Scientist: The target is the bacterial twitching motility protein PilT: MAPPAVIDTNVLIAGLLARDPQSPPVRIVDGMLARNFRYLLSLPLLVEYRSVLLRARIRQLHGLGDAEIDGLLEALVANALLQEPIPTLDEDPPDPGDRHLWLLLGARPGALLVTGDTALLRNPPSFASVVSPATFIGLTSNLTP

The starting minibinder is: SIKDMSKSEYKEWKKAFDQHEKGLKIAQKELKKAIKEGDKKMTDNAAAIVKIRINILEKLLSL

Modelled complex:
Amino acid sequence: MAPPAVIDTNVLIAGLLARDPQSPPVRIVDGMLARNFRYLLSLPLLVEYRSVLLRARIRQLHGLGDAEIDGLLEALVANALLQEPIPTLDEDPPDPGDRHLWLLLGARPGALLVTGDTALLRNPPSFASVVSPATFIGLTSNLTP
Amino acid sequence: SIKDMSKSEYKEWKKAFDQHEKGLKIAQKELKKAIKEGDKKMTDNAAAIVKIRINILEKLLSL
Repeated sequence: MAPPAVIDTNVLIAGLLARDPQSPPVRIVDGMLARNFRYLLSLPLLVEYRSVLLRARIRQLHGLGDAEIDGLLEALVANALLQEPIPTLDEDPPDPGDRHLWLLLGARPGALLVTGDTALLRNPPSFASVVSPATFIGLTSNLTP
Repeated sequence: SIKDMSKSEYKEWKKAFDQHEKGLKIAQKELKKAIKEGDKKMTDNAAAIVKIRINILEKLLSL
């Protein structure tokens, strides 16, 4: 059984904006909606998803209204494993704004982070794997029968 | 309906319901915090998330 994933906000955004239906971020978002793999969702991550989707420049790119955004988020929440982050951790990510991702990863042994952020890919925490969208799609080979 | 479920179906339903009920309580706490702090943007965001959690629970209760 594949380990549960934490899907970074940049992957969700890339999956909604990409034109190529075969791009790894698109396939990841489609997999979340189809329940093709287990993924964790915390309240801070859900708040971040919504906040970024509502940014003016991002709205201009995806063209979704508030009801469509909240419908998407409802589908993602319904399919997720809801996980409370751990309260504290002795490691910090390169950007303090990503600390909630480390706290979520720390709450579930074996979870991995899927991100397009090269800083996180180069500086993973000591206790969890950080992989690119392309690498993650390769790991979830059950997307092809 | 809930009363027509097999034992294994009820177990899965209960697990989902308890998870999302816990998620709702956490989201409601965040909403109360946002209101107290007077942050309109955070309040709007938190309120929408509470509604999302309620919608999921309503669907589970309608089975």

Where do they meet?

Colleague: The binder's first two helices cover target L43, L46, V47, R50 and S51, a helical stretch from D70 to A78, and loop residues A80, L81, L82 and E84. All structures and binding effects here are computed, not measured.

Scientist: Binder N55, in helix 2, grazes target E74. Is the N55R variant predicted to bind more weakly than the start, or more strongly?

Colleague: Much more strongly, the predictions say. Arginine forms a salt bridge with E74, probably helped by its reach and positive charge. This becomes the current lead.

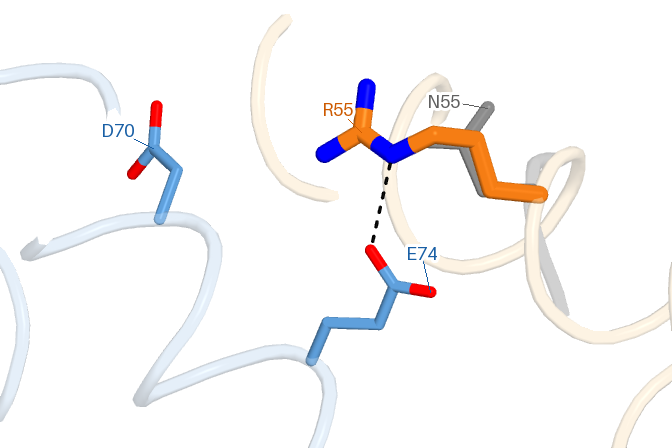
N55R near target D70 and E74, with the old side chain gray, the new one orange and target residues blue. In every panel, a dashed line is a polar contact in that particular model; the text follows the consensus of the predictions, so the two can differ.

Scientist: Binder K3 has no lasting contact, while K22, in helix 1, touches target L82 and salt-bridges E84. Does K3E with K22R impair predicted binding?

Colleague: Yes, predicted binding is badly impaired. No reliable pose emerges, and neither mutation can be singled out.

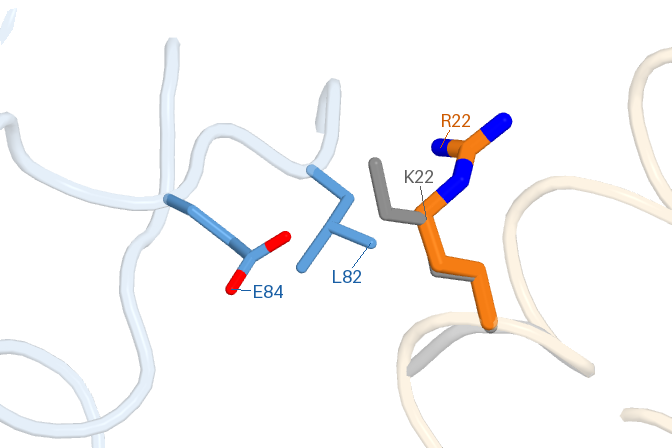
K22R overlaid on the earlier pose, near target L82 and E84.

Scientist: Binder I26, in helix 1, rests against target L43 and E84. Does I26V with K22R undermine the current lead?

Colleague: Yes, it is predicted to bind less well. Valine keeps both neighbors, but R22 has no lasting contact. The lost salt bridge may matter, as may valine's smaller size.

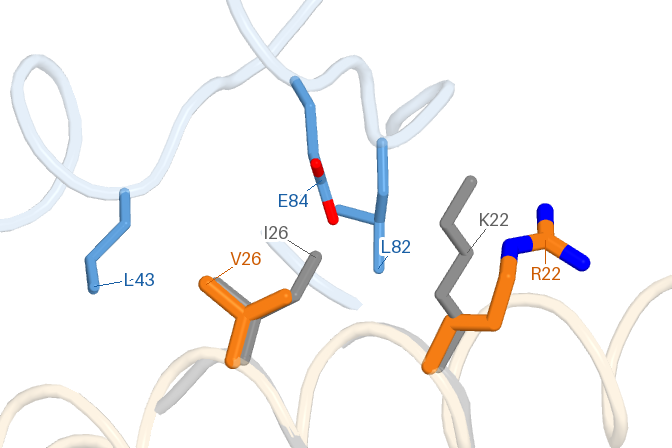
I26V and K22R near target L43, L82 and E84.

Scientist: In helix 2, binder I52 touches target D70, E74 and V77, and I56 touches E74, V77 and A78. Up, down or flat for I52R with I56N?

Colleague: Far down, by prediction, with no dependable pose. Two polar replacements probably spoil the hydrophobic cover over V77 and A78.

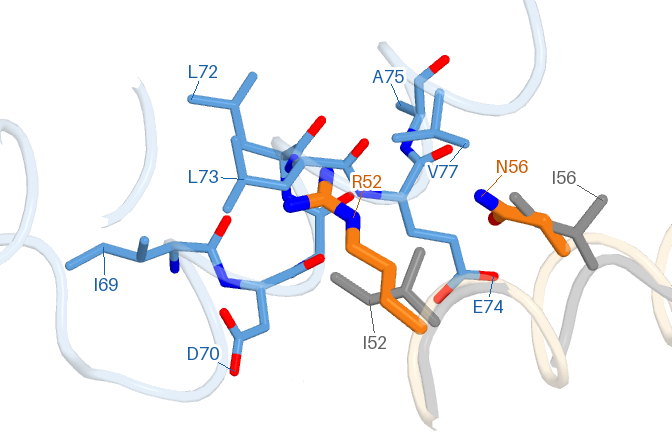
I52R and I56N overlaid on the earlier pose, near target D70, L73, E74 and V77.

Scientist: Binder G23, in helix 1, just brushes target L82. Should G23E be avoided?

Colleague: Yes, expected binding drops sharply, and the binder cannot be placed with confidence. There may be little room beside L82 for a side chain.

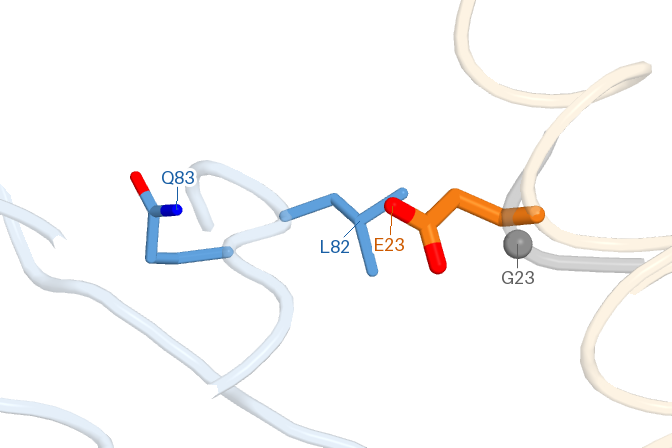
G23E overlaid on the earlier pose, near target L82 and Q83.

Scientist: Back to binder I26, against target L43 and E84. Is predicted binding weaker or stronger with I26L?

Colleague: Much weaker, as modelled. Leucine keeps E84 but loses L43. Binder R55 gains packing with E74, but Q19 loses L81 and its hydrogen bond to the A80 backbone. The different branching may shift helix 1.

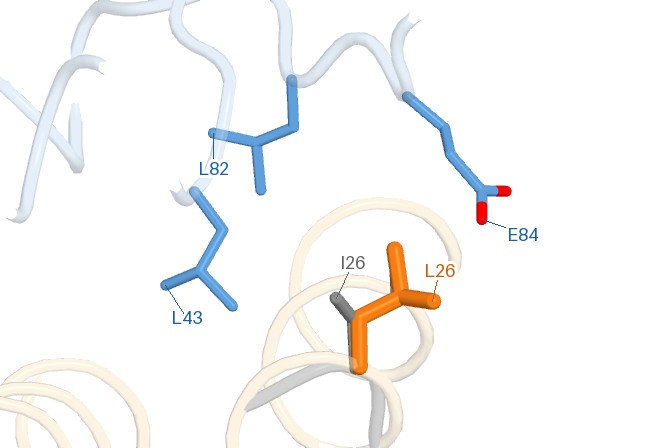
I26L near target L43, L82 and E84.

Scientist: Binder Q19, in helix 1, hydrogen-bonds to the backbone of target A80 and L82 and touches L81 and L82. Does Q19I impair computed binding?

Colleague: Yes, severely in the prediction, which finds no trustworthy pose. Isoleucine's side chain cannot form hydrogen bonds, so the grip on that loop is presumably lost.

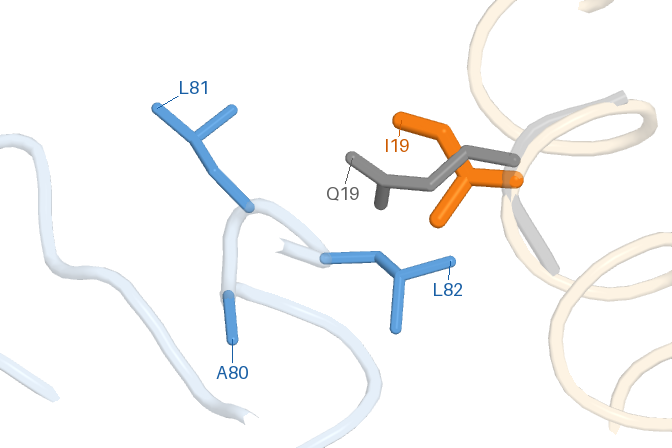
Q19I overlaid on the earlier pose, near target A80, L81 and L82.

Scientist: Binder R53, in helix 2, lies against target V77, and I26 still meets L43 and E84. Does I26L with R53Q undermine the current lead?

Colleague: No, it builds on it with a large predicted gain and becomes the current lead. L26 again touches only E84, and Q53 skims V77 and L82. Binder H20 trades A78 for L82, I52 gains L73, and Q19 keeps both hydrogen bonds. Since I26L alone fares poorly, R53Q makes the difference in this pairing. Perhaps a smaller, neutral residue lets its neighbors settle against the hydrophobic patch.

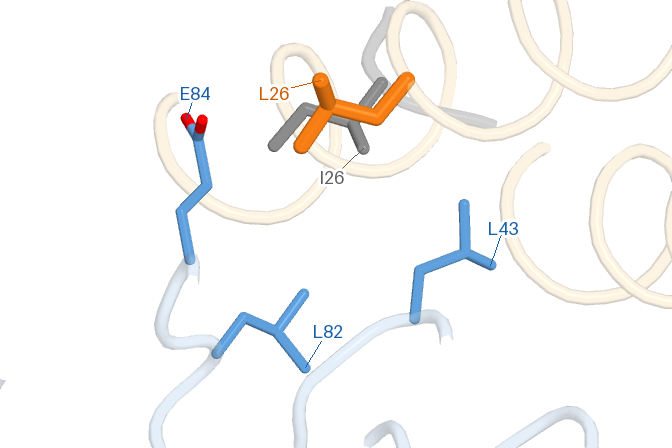
I26L near target L43, L82 and E84.

Scientist: Binder K22 still salt-bridges target E84, and E30, in helix 1, leans on L43. Up, down or flat for K22N with E30I?

Colleague: Well down, as modelled. N22 hydrogen-bonds to E84, and I30 keeps L43. Losing the positive charge could be costly, but the mutations aren't separated.

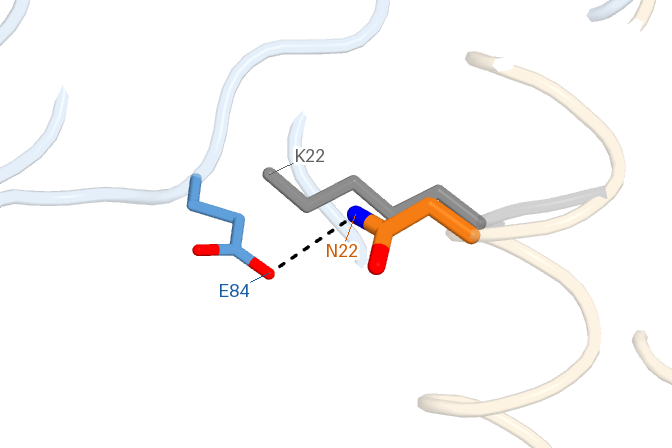
K22N near target E84.

Scientist: Binder D44, in helix 2, salt-bridges target R50, as K22 does E84, while I56 covers E74, V77 and A78. Should K22Y with D44G and I56V be avoided?

Colleague: Yes, predicted binding falls steeply. Y22 hydrogen-bonds to E84, G44 hardly reaches R50, and V56 retains only A78. Both salt bridges and some packing vanish, and any of these losses could contribute.

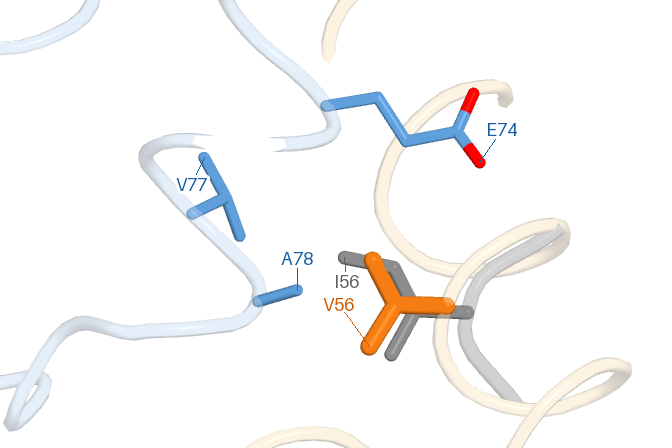
I56V near target E74, V77 and A78.

Scientist: Binder G23 remains at the edge of target L82. Would G23P be expected to weaken binding or strengthen it?

Colleague: Weaken it greatly, by prediction. Proline presses against L82, but binder Q19 loses its hydrogen bond to that residue's backbone. As with glutamate, crowding is plausible, and proline may also distort the helix.

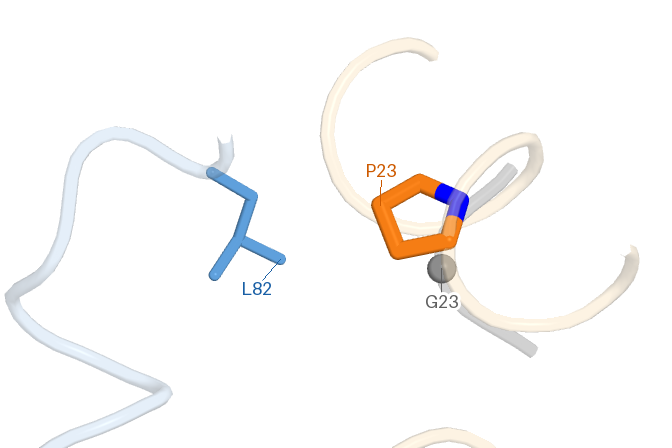
G23P near target L82.

Scientist: Binder K15 in helix 1 and K41 in helix 2 have no lasting contacts, while K22 pairs with target E84. Does combining K15A, K22R and K41E impair modelled binding?

Colleague: No, it improves predicted binding, and this becomes the current lead. A15 stays clear of the target, R22 only grazes E84, and E41 hydrogen-bonds to S51. That bond may help, though no mutation is isolated. The E84 salt bridge appears dispensable here.

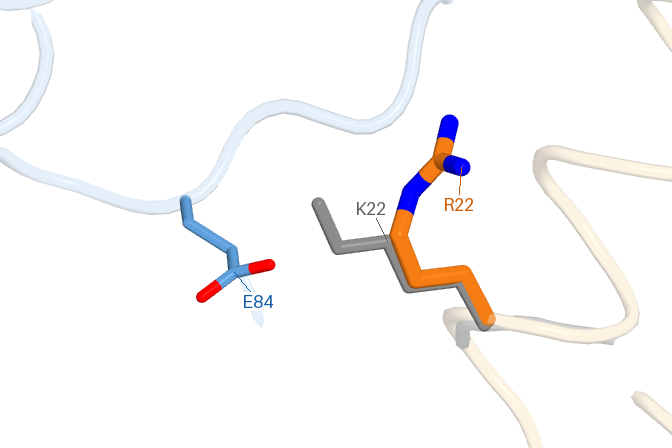
K22R near target E84.

Scientist: In helix 2, binder N45 touches target V47 and hydrogen-bonds to R50 and S51, Q53 skims V77 and L82, and S62 has no lasting contact. Do N45H, Q53E and S62A together undermine the current lead?

Colleague: No, the variant is predicted to keep pace, so the lead stays. H45 contacts all three neighbors and still hydrogen-bonds to R50, while E53 and A62 resemble their predecessors in contacts. Added packing may offset the loss of S51's hydrogen bonds with binder positions 41 and 45.

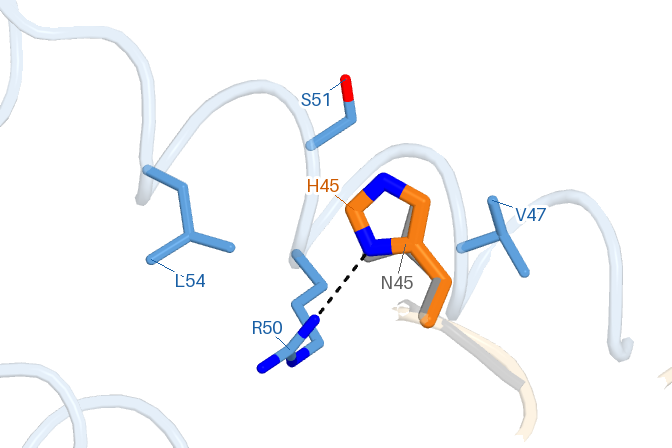
N45H near target V47, R50 and S51.

Scientist: Binder H20, in helix 1, sits against target V77 and L82, and E30 against L43. Up, down or flat for H20N with E30D?

Colleague: Sharply down, in the prediction. D30 keeps L43, but N20 scarcely reaches either neighbor. Histidine's ring may fill that space better, although E30D could share the blame.

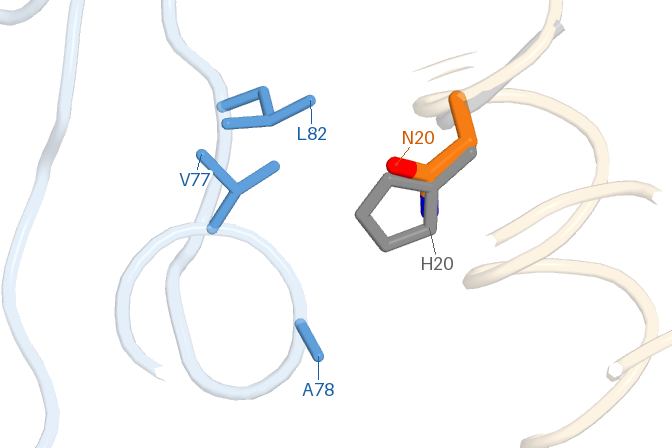
H20N near target V77, A78 and L82.

Scientist: In helix 2, binder D44 now only brushes target R50, I49 covers L43, L46 and V47, and K59 salt-bridges E74. Should D44F with I49G and K59D be avoided?

Colleague: Yes, expected binding plunges, and no convincing pose remains. Glycine removes a hydrophobic side chain and aspartate puts negative charge near E74. Both are plausible causes, as is phenylalanine's bulk.

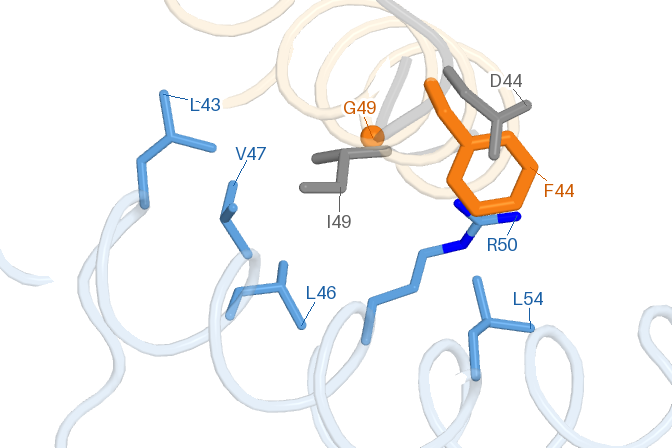
I49G and D44F overlaid on the earlier pose, near target L43, L46, V47 and R50.

Scientist: Binder E30 touches target L43. In helix 2, M42 touches V47, and I52 touches L73, E74 and V77. Is predicted binding weaker or stronger with E30H, M42L and I52L together?

Colleague: Weaker, the predictions suggest. All three keep their partners, and binder L26 and N45 even gain packing with L43 and R50, respectively. The contacts don't explain the decline.

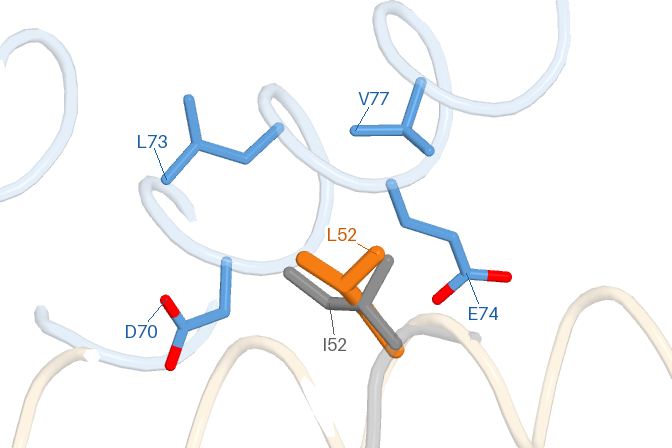
I52L near target D70, L73, E74 and V77.

Scientist: Which design is best overall?

Colleague: The one carrying K15A, K22R, I26L, K41E, R53Q and N55R. It has a confidently modelled interface and is predicted to bind far better than the start: SIKDMSKSEYKEWKAAFDQHERGLKLAQKELKKAIKEGDKEMTDNAAAIVKIQIRILEKLLSL

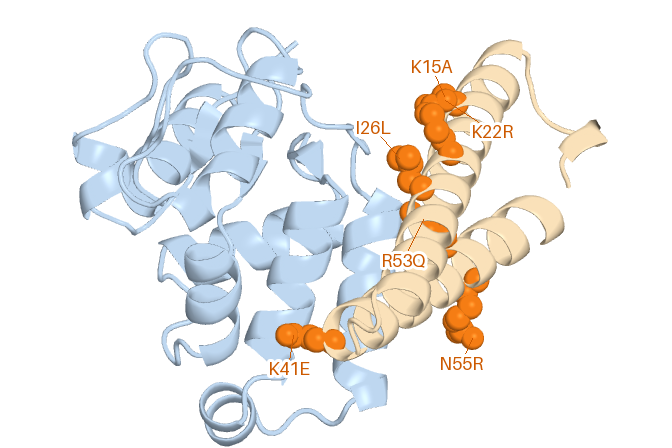
The final complex, with the target pale blue, the binder pale orange and side chains that differ from the start as orange spheres.

Scientist: So what does this target want from a binder?

Colleague: The predictions favor positive charge facing target E74, from binder R55 and K59, and a hydrophobic stripe on helix 2. There, binder I49 covers target L43, L46 and V47, while I52 and I56 span L73 to A78. Polar binder residues at 41 and 45 suit target R50 and S51.

On helix 1, they favor binder Q19 for hydrogen bonds to the target's loop backbone, H20 against V77 and L82, and glycine at 23. Leucine at 26 is favored in company with R53Q, but not alone.

They argue against glutamate or proline at 23, removing the amide at 19, and shrinking the isoleucine stripe or making it polar, though the evidence on that stripe comes only from combined mutations.